Changing a nanobody against an ASCH domain-containing protein

The target is an ASCH domain-containing protein: MAKKTKEAKNELYLVLTKEWFDKILSGEKKEEYRDFTDFYITRLGVIDKEGDLVDTKKYDTIRFQLGYAPEAPKMIVKCEDVIIEHDEDAGDVLTSENCNFVIVLGEILEKINC

The starting nanobody, numbered sequentially rather than by an antibody scheme: EVQLVESGGGLVQPGGSLRLSCAASGFTGIILLMAWYRQAPGKGRELVAGIIGRIGISYADSVKGRFTISRDNAKNTLYLQMNSLRPEDTAVYYCAAATLREFLNGGPYHWGQGTLVTVSS

Predicted starting complex, target first:
């Protein structure tokens, strides 16, 4: 049993392509997006026992990895929030296809093999 | 039977305020999406503001800073506080709602009959 940890840390793990990894690393990109799907509702949402989406999960950090190669570059980024947005320009009816989760990024806390 | 009933529309001077209400009843599941849409004469229906769950709020650019959407989950009632009204806000305002399953499946969505807002001198 882990005897001593400062505090249990909720960490989200995501693998990115080079373009997006580099944009986050440079500070150009401050938000990361995921589709509003059953899969991401499970990973990013809080569902109560009645099946209602009542909140988003509170991650402390995100571990971004560049690809799957051995020794792949990684960075640990503070997670400021997870929110739901929709595209106000999409169609004449709001649908799940024009909604997404937005992961709001904070400072880079660690860089590994960068 | 699912019903959405809007109220609060009317005639108001430019710069004035109105508060719209939408009472939802008859849903057998939890309502995930509630939203206000509007349709001006000769134009398509457009999203004004929406609430997804208890956590996702969005506004059309044209109403940001002037309109406030809110929801009383205990009463299943959606509100739209409209301030600093302009003639271009003139439209029939519709309340829309969907459960999570309906939203993910692309329908069927539920709509009210609409309430007319006229902003004119």
């Amino acid at each position: 049993m882990a005897k001593k940890t400062k505090e249990a840390k909720n960490e989200l793990y995501l693998v990115l392509t080079k373009e997006w990894f580099d944009k986050i690393l440079s500070g150009e990109k401050k938000e990361e997006y995921r589709d509003f799907t059953d899969f991401y509702i499970t990973r990013l949402g809080v569902i109560d026992k009645e099946g209602d989406l009542v909140d988003t999960k509170k991650y402390d950090t995100i571990r971004f990895q560049l690809g799957y190669a051995p020794e792949a570059p990684k960075m640990i980024v503070k997670c400021e929030d997870v929110i739901i947005e929709h595209d106000e320009d999409a169609g004449d009816v709001l649908t799940s296809e024009n909604c997404n989760f937005v992961i709001v990024l904070g400072e880079i806390l660690e860089k590994i093999n960068c | 039977e699912v019903q959405l009933v809007e109220s609060g529309g009317g005639l108001v001077q430019p710069g004035g305020s109105l508060r719209l209400s939408c009472a939802a009843s008859g849903f057998t599941g939890i309502i995930l999406l509630m939203a206000w849409y509007r349709q001006a004469p000769g134009k398509g229906r457009e999203l004004v503001a929406g609430i997804i769950g208890r956590i996702g709020i969005s506004y059309a650019d044209s109403v940001k800073g002037r309109f406030t959407i809110s929801r009383d989950n205990a009463k299943n009632t959606l509100y739209l506080q409209m301030n600093s009204l302009r003639p271009e806000d003139t439209a029939v305002y519709y309340c829309a709602a969907a459960t999570l399953r309906e939203f993910l499946n692309g329908g069927p969505y539920h709509w009210g009959q609409g309430t007319l807002v006229t902003v004119s001198s």

All structures and binding effects here are computed predictions that only experiments could confirm.

Round 1. The binder's CDR3 loop takes two changes, L to F at position 100 and F to H at position 103. L100 grazes target I41 and G51, while F103 rests against target F36, L94, T95, S96 and C99. The pair is predicted to diminish binding and is dropped. No reliable pose emerges. Histidine may be too polar for this partly greasy patch, though either change could be responsible.

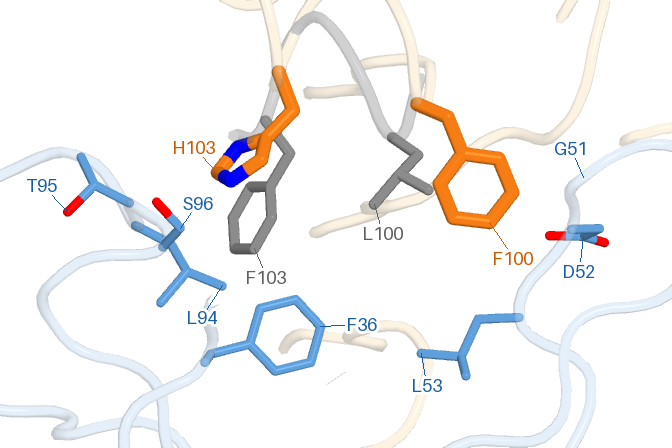
L to F at 100 and F to H at 103, overlaid on the earlier pose, with old side chains gray, new ones orange, and target residues including F36, L53 and L94 blue. In every panel, a dashed line is a polar contact in that particular model; the text counts only contacts that most of the models share.

Round 2. In CDR2, G to F at position 50 replaces a residue with no lasting target contact. Predicted affinity hardly moves, so the parent sequence, the best design so far, stays. The complex is too uncertain to show whether the ring finds a partner.

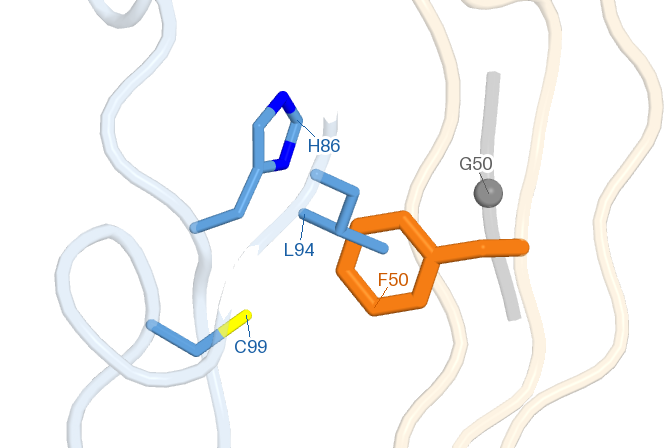
G to F at 50, with target H86, L94 and C99.

Round 3. I to L at position 52 comes with S to N at position 58. I52 brushes target I84, H86, L94 and C99, and S58 hydrogen-bonds to that same histidine. Predicted binding is about the same, and neither change is kept. The new contacts are unclear, but both swaps roughly preserve side-chain character, which may explain the tolerance.

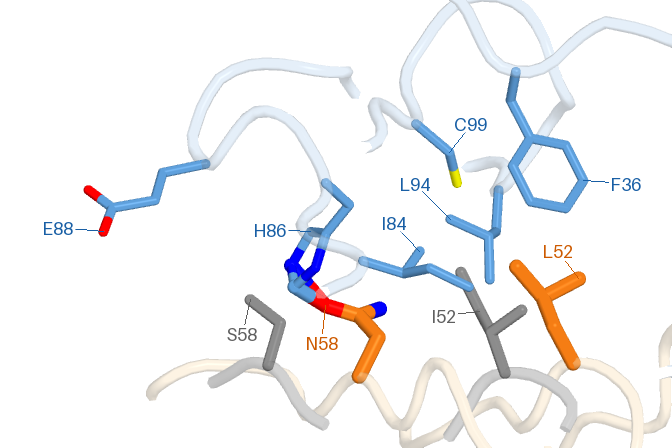
I to L at 52 and S to N at 58, with target F36, I84, H86 and L94.

Round 4. The changes are L to F at position 32, in CDR1, and F to Y at position 103. L32 leans on target L53, and F103 covers the patch around target F36 and L94. Predicted affinity falls, and the parent sequence stands. Without a dependable pose, extra bulk at 32 and a poorly accommodated hydroxyl at 103 both remain possible causes.

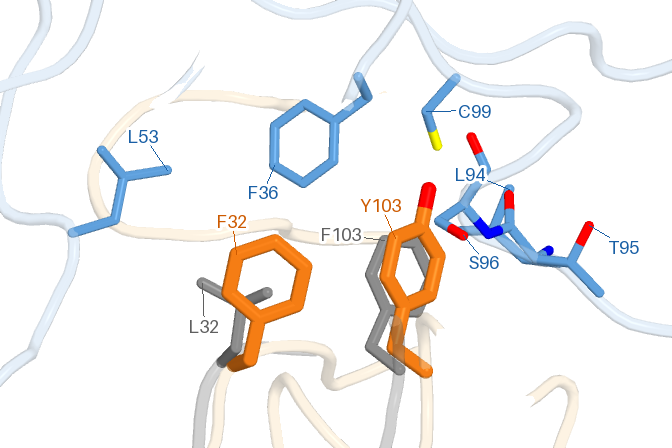
L to F at 32 and F to Y at 103, overlaid on the earlier pose, with target F36, L53 and L94.

Round 5. F to N at position 103 alone replaces the ring lying against target F36 and the loop from L94 to S96. This is predicted to impair binding and is discarded. The variant cannot be placed reliably, but a small polar amide probably cannot supply the ring's broad nonpolar surface.

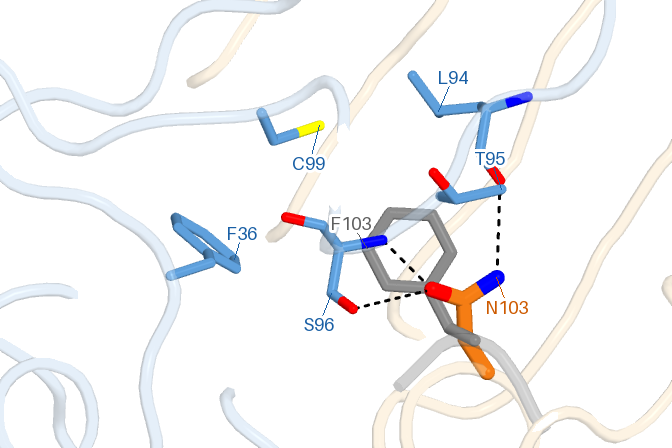
F to N at 103, with target F36, L94, T95, S96 and C99.

Round 6. F to Q at position 103 puts a longer amide in place of the same ring beside target F36. Predicted affinity falls again, so F103 stays. The geometry is uncertain, but the two amides together suggest that extra reach does not make up for lost hydrophobic packing.

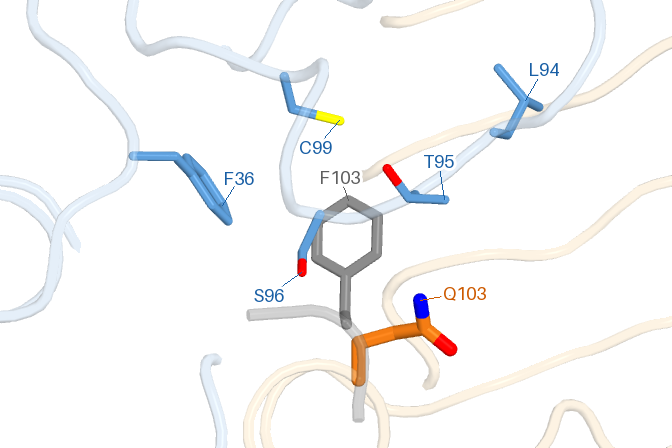
F to Q at 103, with target F36, L94, T95, S96 and C99.

Round 7. G to R at position 50 adds a long, positive side chain where glycine has no consistent partner. The change is predicted to diminish binding and is left behind. There is no trustworthy pose. Since phenylalanine is tolerated here, charge or polarity seems a likelier problem than size alone.

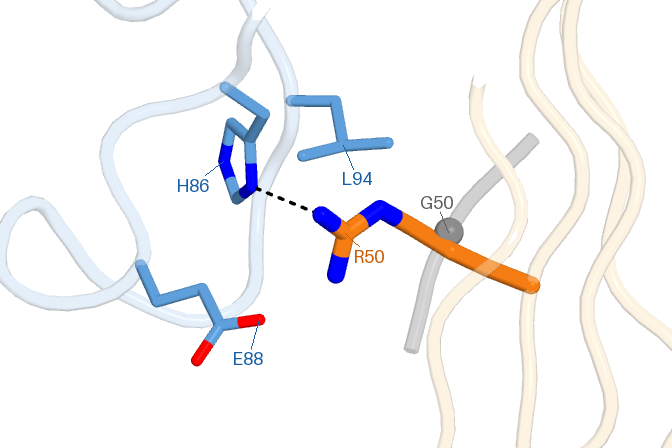
G to R at 50, with target H86, E88 and L94.

Round 8. S to F at position 58 removes the hydroxyl that bonds to target H86. It is predicted to boost binding, and this variant becomes the parent sequence. The ring spreads across target I84, E85, H86, L94 and C99. Elsewhere, binder I30 reaches target G51, binder I55 meets target L53, and binder F103 gains a backbone hydrogen bond to target S96. Broader packing plausibly outweighs the lost bond.

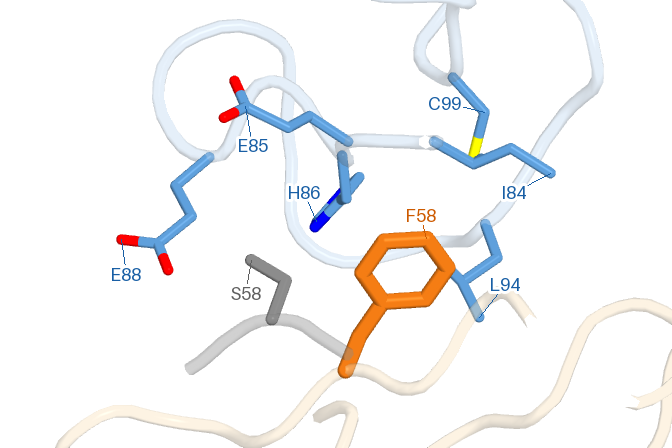
S to F at 58, with target I84, E85, H86, L94 and C99.

Round 9. Next comes F to R at position 58, where the ring lies along the target strand from I84 to H86 and reaches L94 and C99. Predicted affinity falls sharply, and the change is rejected. No convincing pose is found. Despite nearby target glutamates, a charged group may be costly to bury against this partly nonpolar surface.

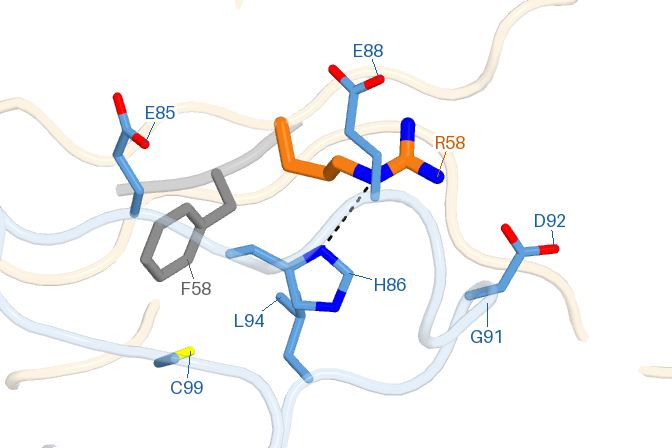
F to R at 58, with target E85, H86, E88 and L94.

Round 10. G to A at position 56 is paired with F to S at position 58. G56 only skims target I84, while F58 covers the surface around target H86. The pair is predicted to improve binding and is carried forward. S58 regains its hydrogen bond to target H86, and A56 has no stable contact. Binder I57 settles onto target I84 and L94, as binder I55 leaves I84 and binder I30 leaves target E50. Only A56 now differs from the start, so it may help indirectly by shaping CDR2.

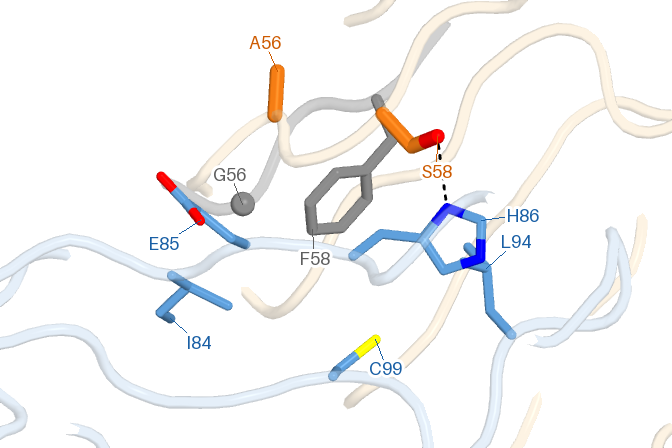
G to A at 56 and F to S at 58, with target I84, H86 and L94.

Round 11. G to Y at position 50 replaces a glycine that now lightly touches target L94. Predicted affinity falls, so glycine remains. The tyrosine contacts target H86 and L94 and hydrogen-bonds to the histidine, but binder S58 loses its own bond there. Binder I57 also leaves target I84 and L94, although binder A56 reaches I84. The new contacts seem to displace more useful ones.

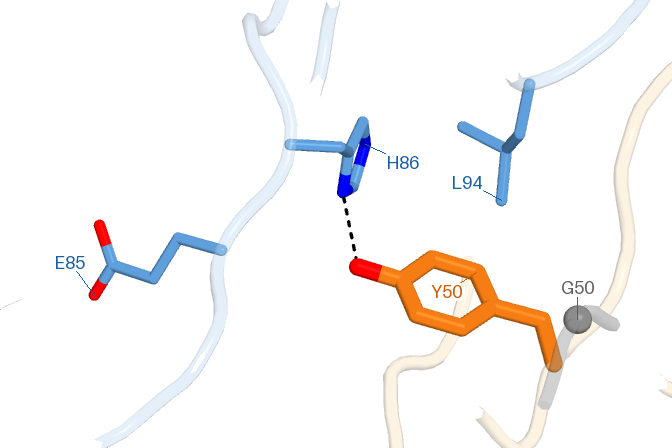
G to Y at 50, with target E85, H86 and L94.

Round 12. This round combines S to A at position 58 with Y to W at position 59. S58 bonds to target H86, and Y59 grazes target E88. Predicted binding holds level, and the parent sequence is unchanged. A58 still sits against target H86, while W59 finds no regular partner, suggesting that the serine's hydrogen bond is dispensable.

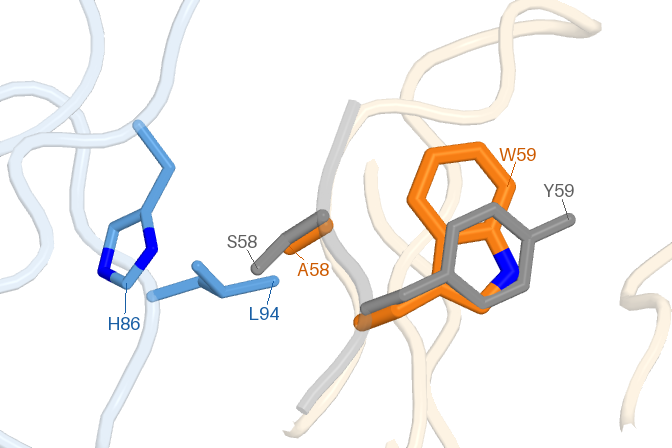
S to A at 58 and Y to W at 59, with target H86 and L94.

Round 13. I to L at position 52 returns, alongside A to P at position 56. I52 now contacts target F36 and C99, whereas A56 has no steady partner. Predicted affinity rises, and both changes enter the parent sequence. L52 touches target F36, P56 stays off the interface, and binder N73 loses a hydrogen bond to target D52. These contacts do not explain the gain. Proline may stiffen the loop, but its effect cannot be separated from leucine's.

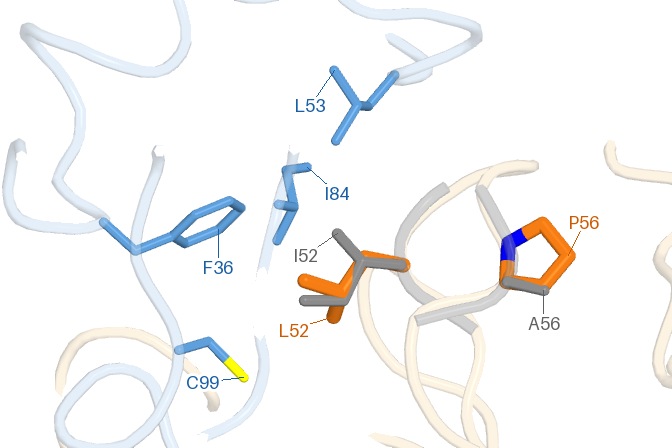
I to L at 52 and A to P at 56, with target F36, L53, I84 and C99.

Round 14. A to I at position 35 accompanies F to M at position 103. A35 brushes target L94, while F103 meets target F36, T95 and S96, with a backbone hydrogen bond to the last. The pair is predicted to impair binding severely and is dropped. Yet I35 presses on target L94 and M103 keeps the ring's partners, so the contacts leave the loss unexplained. Crowding at 35 or losing a flat aromatic face at 103 could contribute.

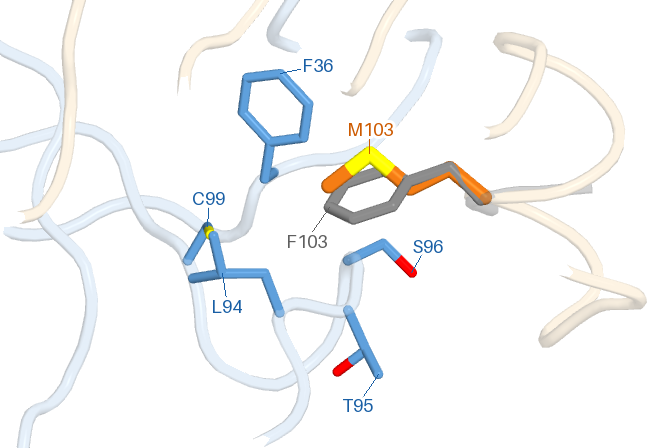
F to M at 103, with target F36, L94, T95 and S96.

Round 15. L to F at position 32 is tried with I to L at position 55. L32 lies against target F36 and L53, and I55 against target L53, V54, D55 and I84. Together they are predicted to diminish binding, and neither is kept. F32 holds the same partners, but L55 loses target I84. Gains elsewhere, including a salt bridge from binder R54 to target D48, do not compensate. Shape may matter as much as greasiness at one or both positions.

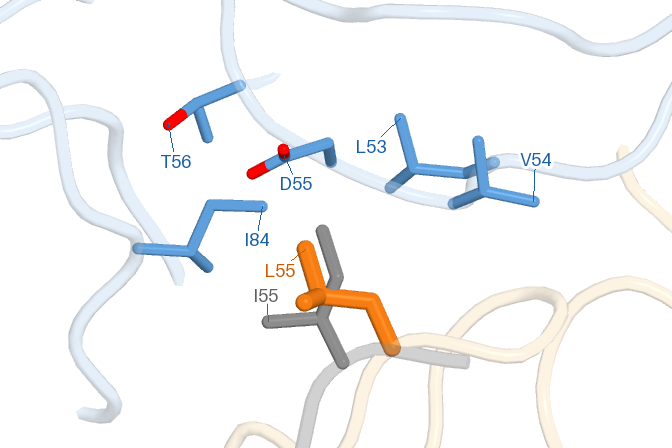
I to L at 55, with target L53, V54, D55 and I84.

Round 16. The changes are R to Y at position 54 and Y to L at position 109. R54 touches target V54 and shares a backbone hydrogen bond with target L53. Y109 rests on target V93 and L94, bonding to the latter's backbone. The combination is predicted to boost binding and becomes the parent sequence. Y54 keeps the arginine's contacts and adds target D52, while L109 disengages. Binder L47 gains a backbone hydrogen bond to target D92, and binder L104 meets target I41. Binder I57 leaves target L94, and binder D61 no longer sits near target E88. Added packing and reduced charge repulsion may both help, but neither change can take sole credit.

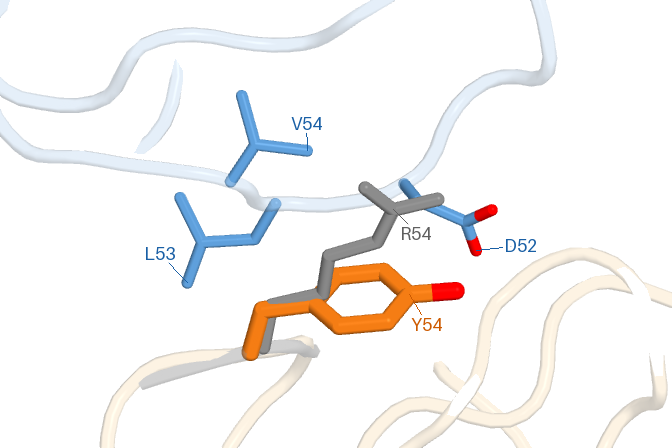
R to Y at 54, with target D52, L53 and V54.

Round 17. R to A at position 101 removes the side chain that forms a salt bridge with target D38. Predicted affinity is essentially unchanged, and the parent sequence keeps arginine. A101 makes no lasting contact, so the bridge probably adds little, as is common when water competes for both charges.

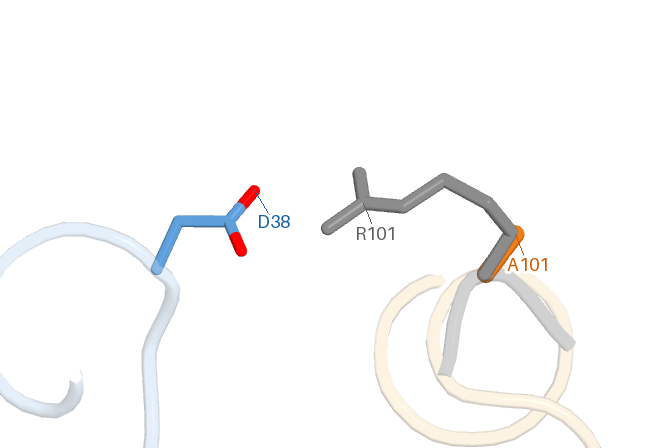
R to A at 101, with target D38.

Round 18. L to S at position 33 joins L to Y at position 104. L33 contacts target L94, and L104 nestles against target F36 and I41. Predicted affinity falls, and the pair is set aside. S33 still touches target L94, but Y104 shifts to target D38 and S96, hydrogen-bonding to both. Although binder I57 and F103 gain contacts, binder I30 loses target D52 and binder L32 loses target F36 and L53. The new polar bonds appear a poor trade for the lost packing.

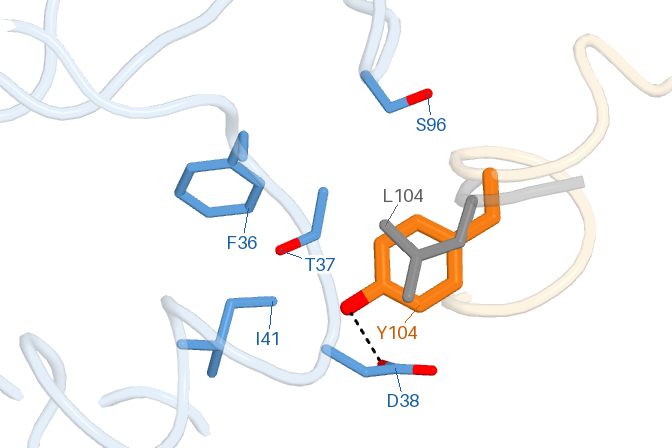
L to Y at 104, with target F36, D38, I41 and S96.

The best design overall comes from round 16: EVQLVESGGGLVQPGGSLRLSCAASGFTGIILLMAWYRQAPGKGRELVAGILGYIPISYADSVKGRFTISRDNAKNTLYLQMNSLRPEDTAVYYCAAATLREFLNGGPLHWGQGTLVTVSS

It carries I to L at position 52, R to Y at position 54, G to P at position 56 and Y to L at position 109. Its predicted binding is far better than the starting nanobody's, and its interface is modelled with confidence.

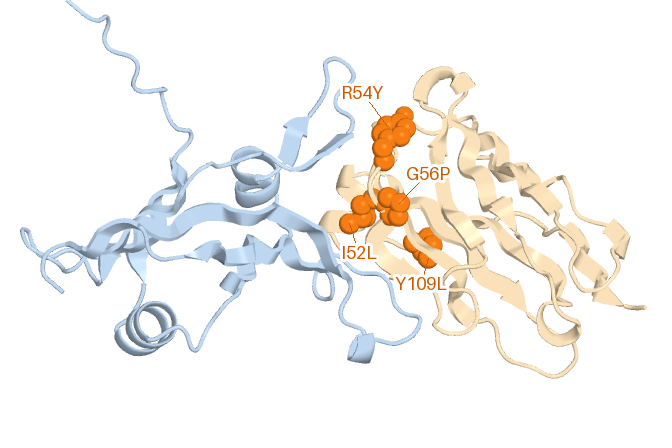
The whole final complex, with the target pale blue, the binder pale orange, and side chains that differ from the start as orange spheres.

For this target, the predictions favor close-fitting hydrophobic side chains around its F36 and L94. Binder L32, L52, F103 and L104 surround the former, while binder L33 and L47 cover the latter. Phenylalanine at 103 is the clearest preference, since every variant that replaces it has lower predicted affinity. Along the target stretch from G51 to D55, the favored design uses nonpolar or aromatic residues at binder positions 30, 32, 54 and 55, with binder I57 on target I84 and alanine or proline at 56, perhaps to shape the loop.

Polar contacts complete the modelled interface, including binder Y37 with target D92 and binder R71 with target D52, though the salt bridge from binder R101 looks optional. Binder position 58 accepts serine or phenylalanine against target H86. The predictions argue against arginine at 50 or 58, tyrosine at 50, polar amides at 103, and new hydrogen bonds that come at the expense of existing hydrophobic packing.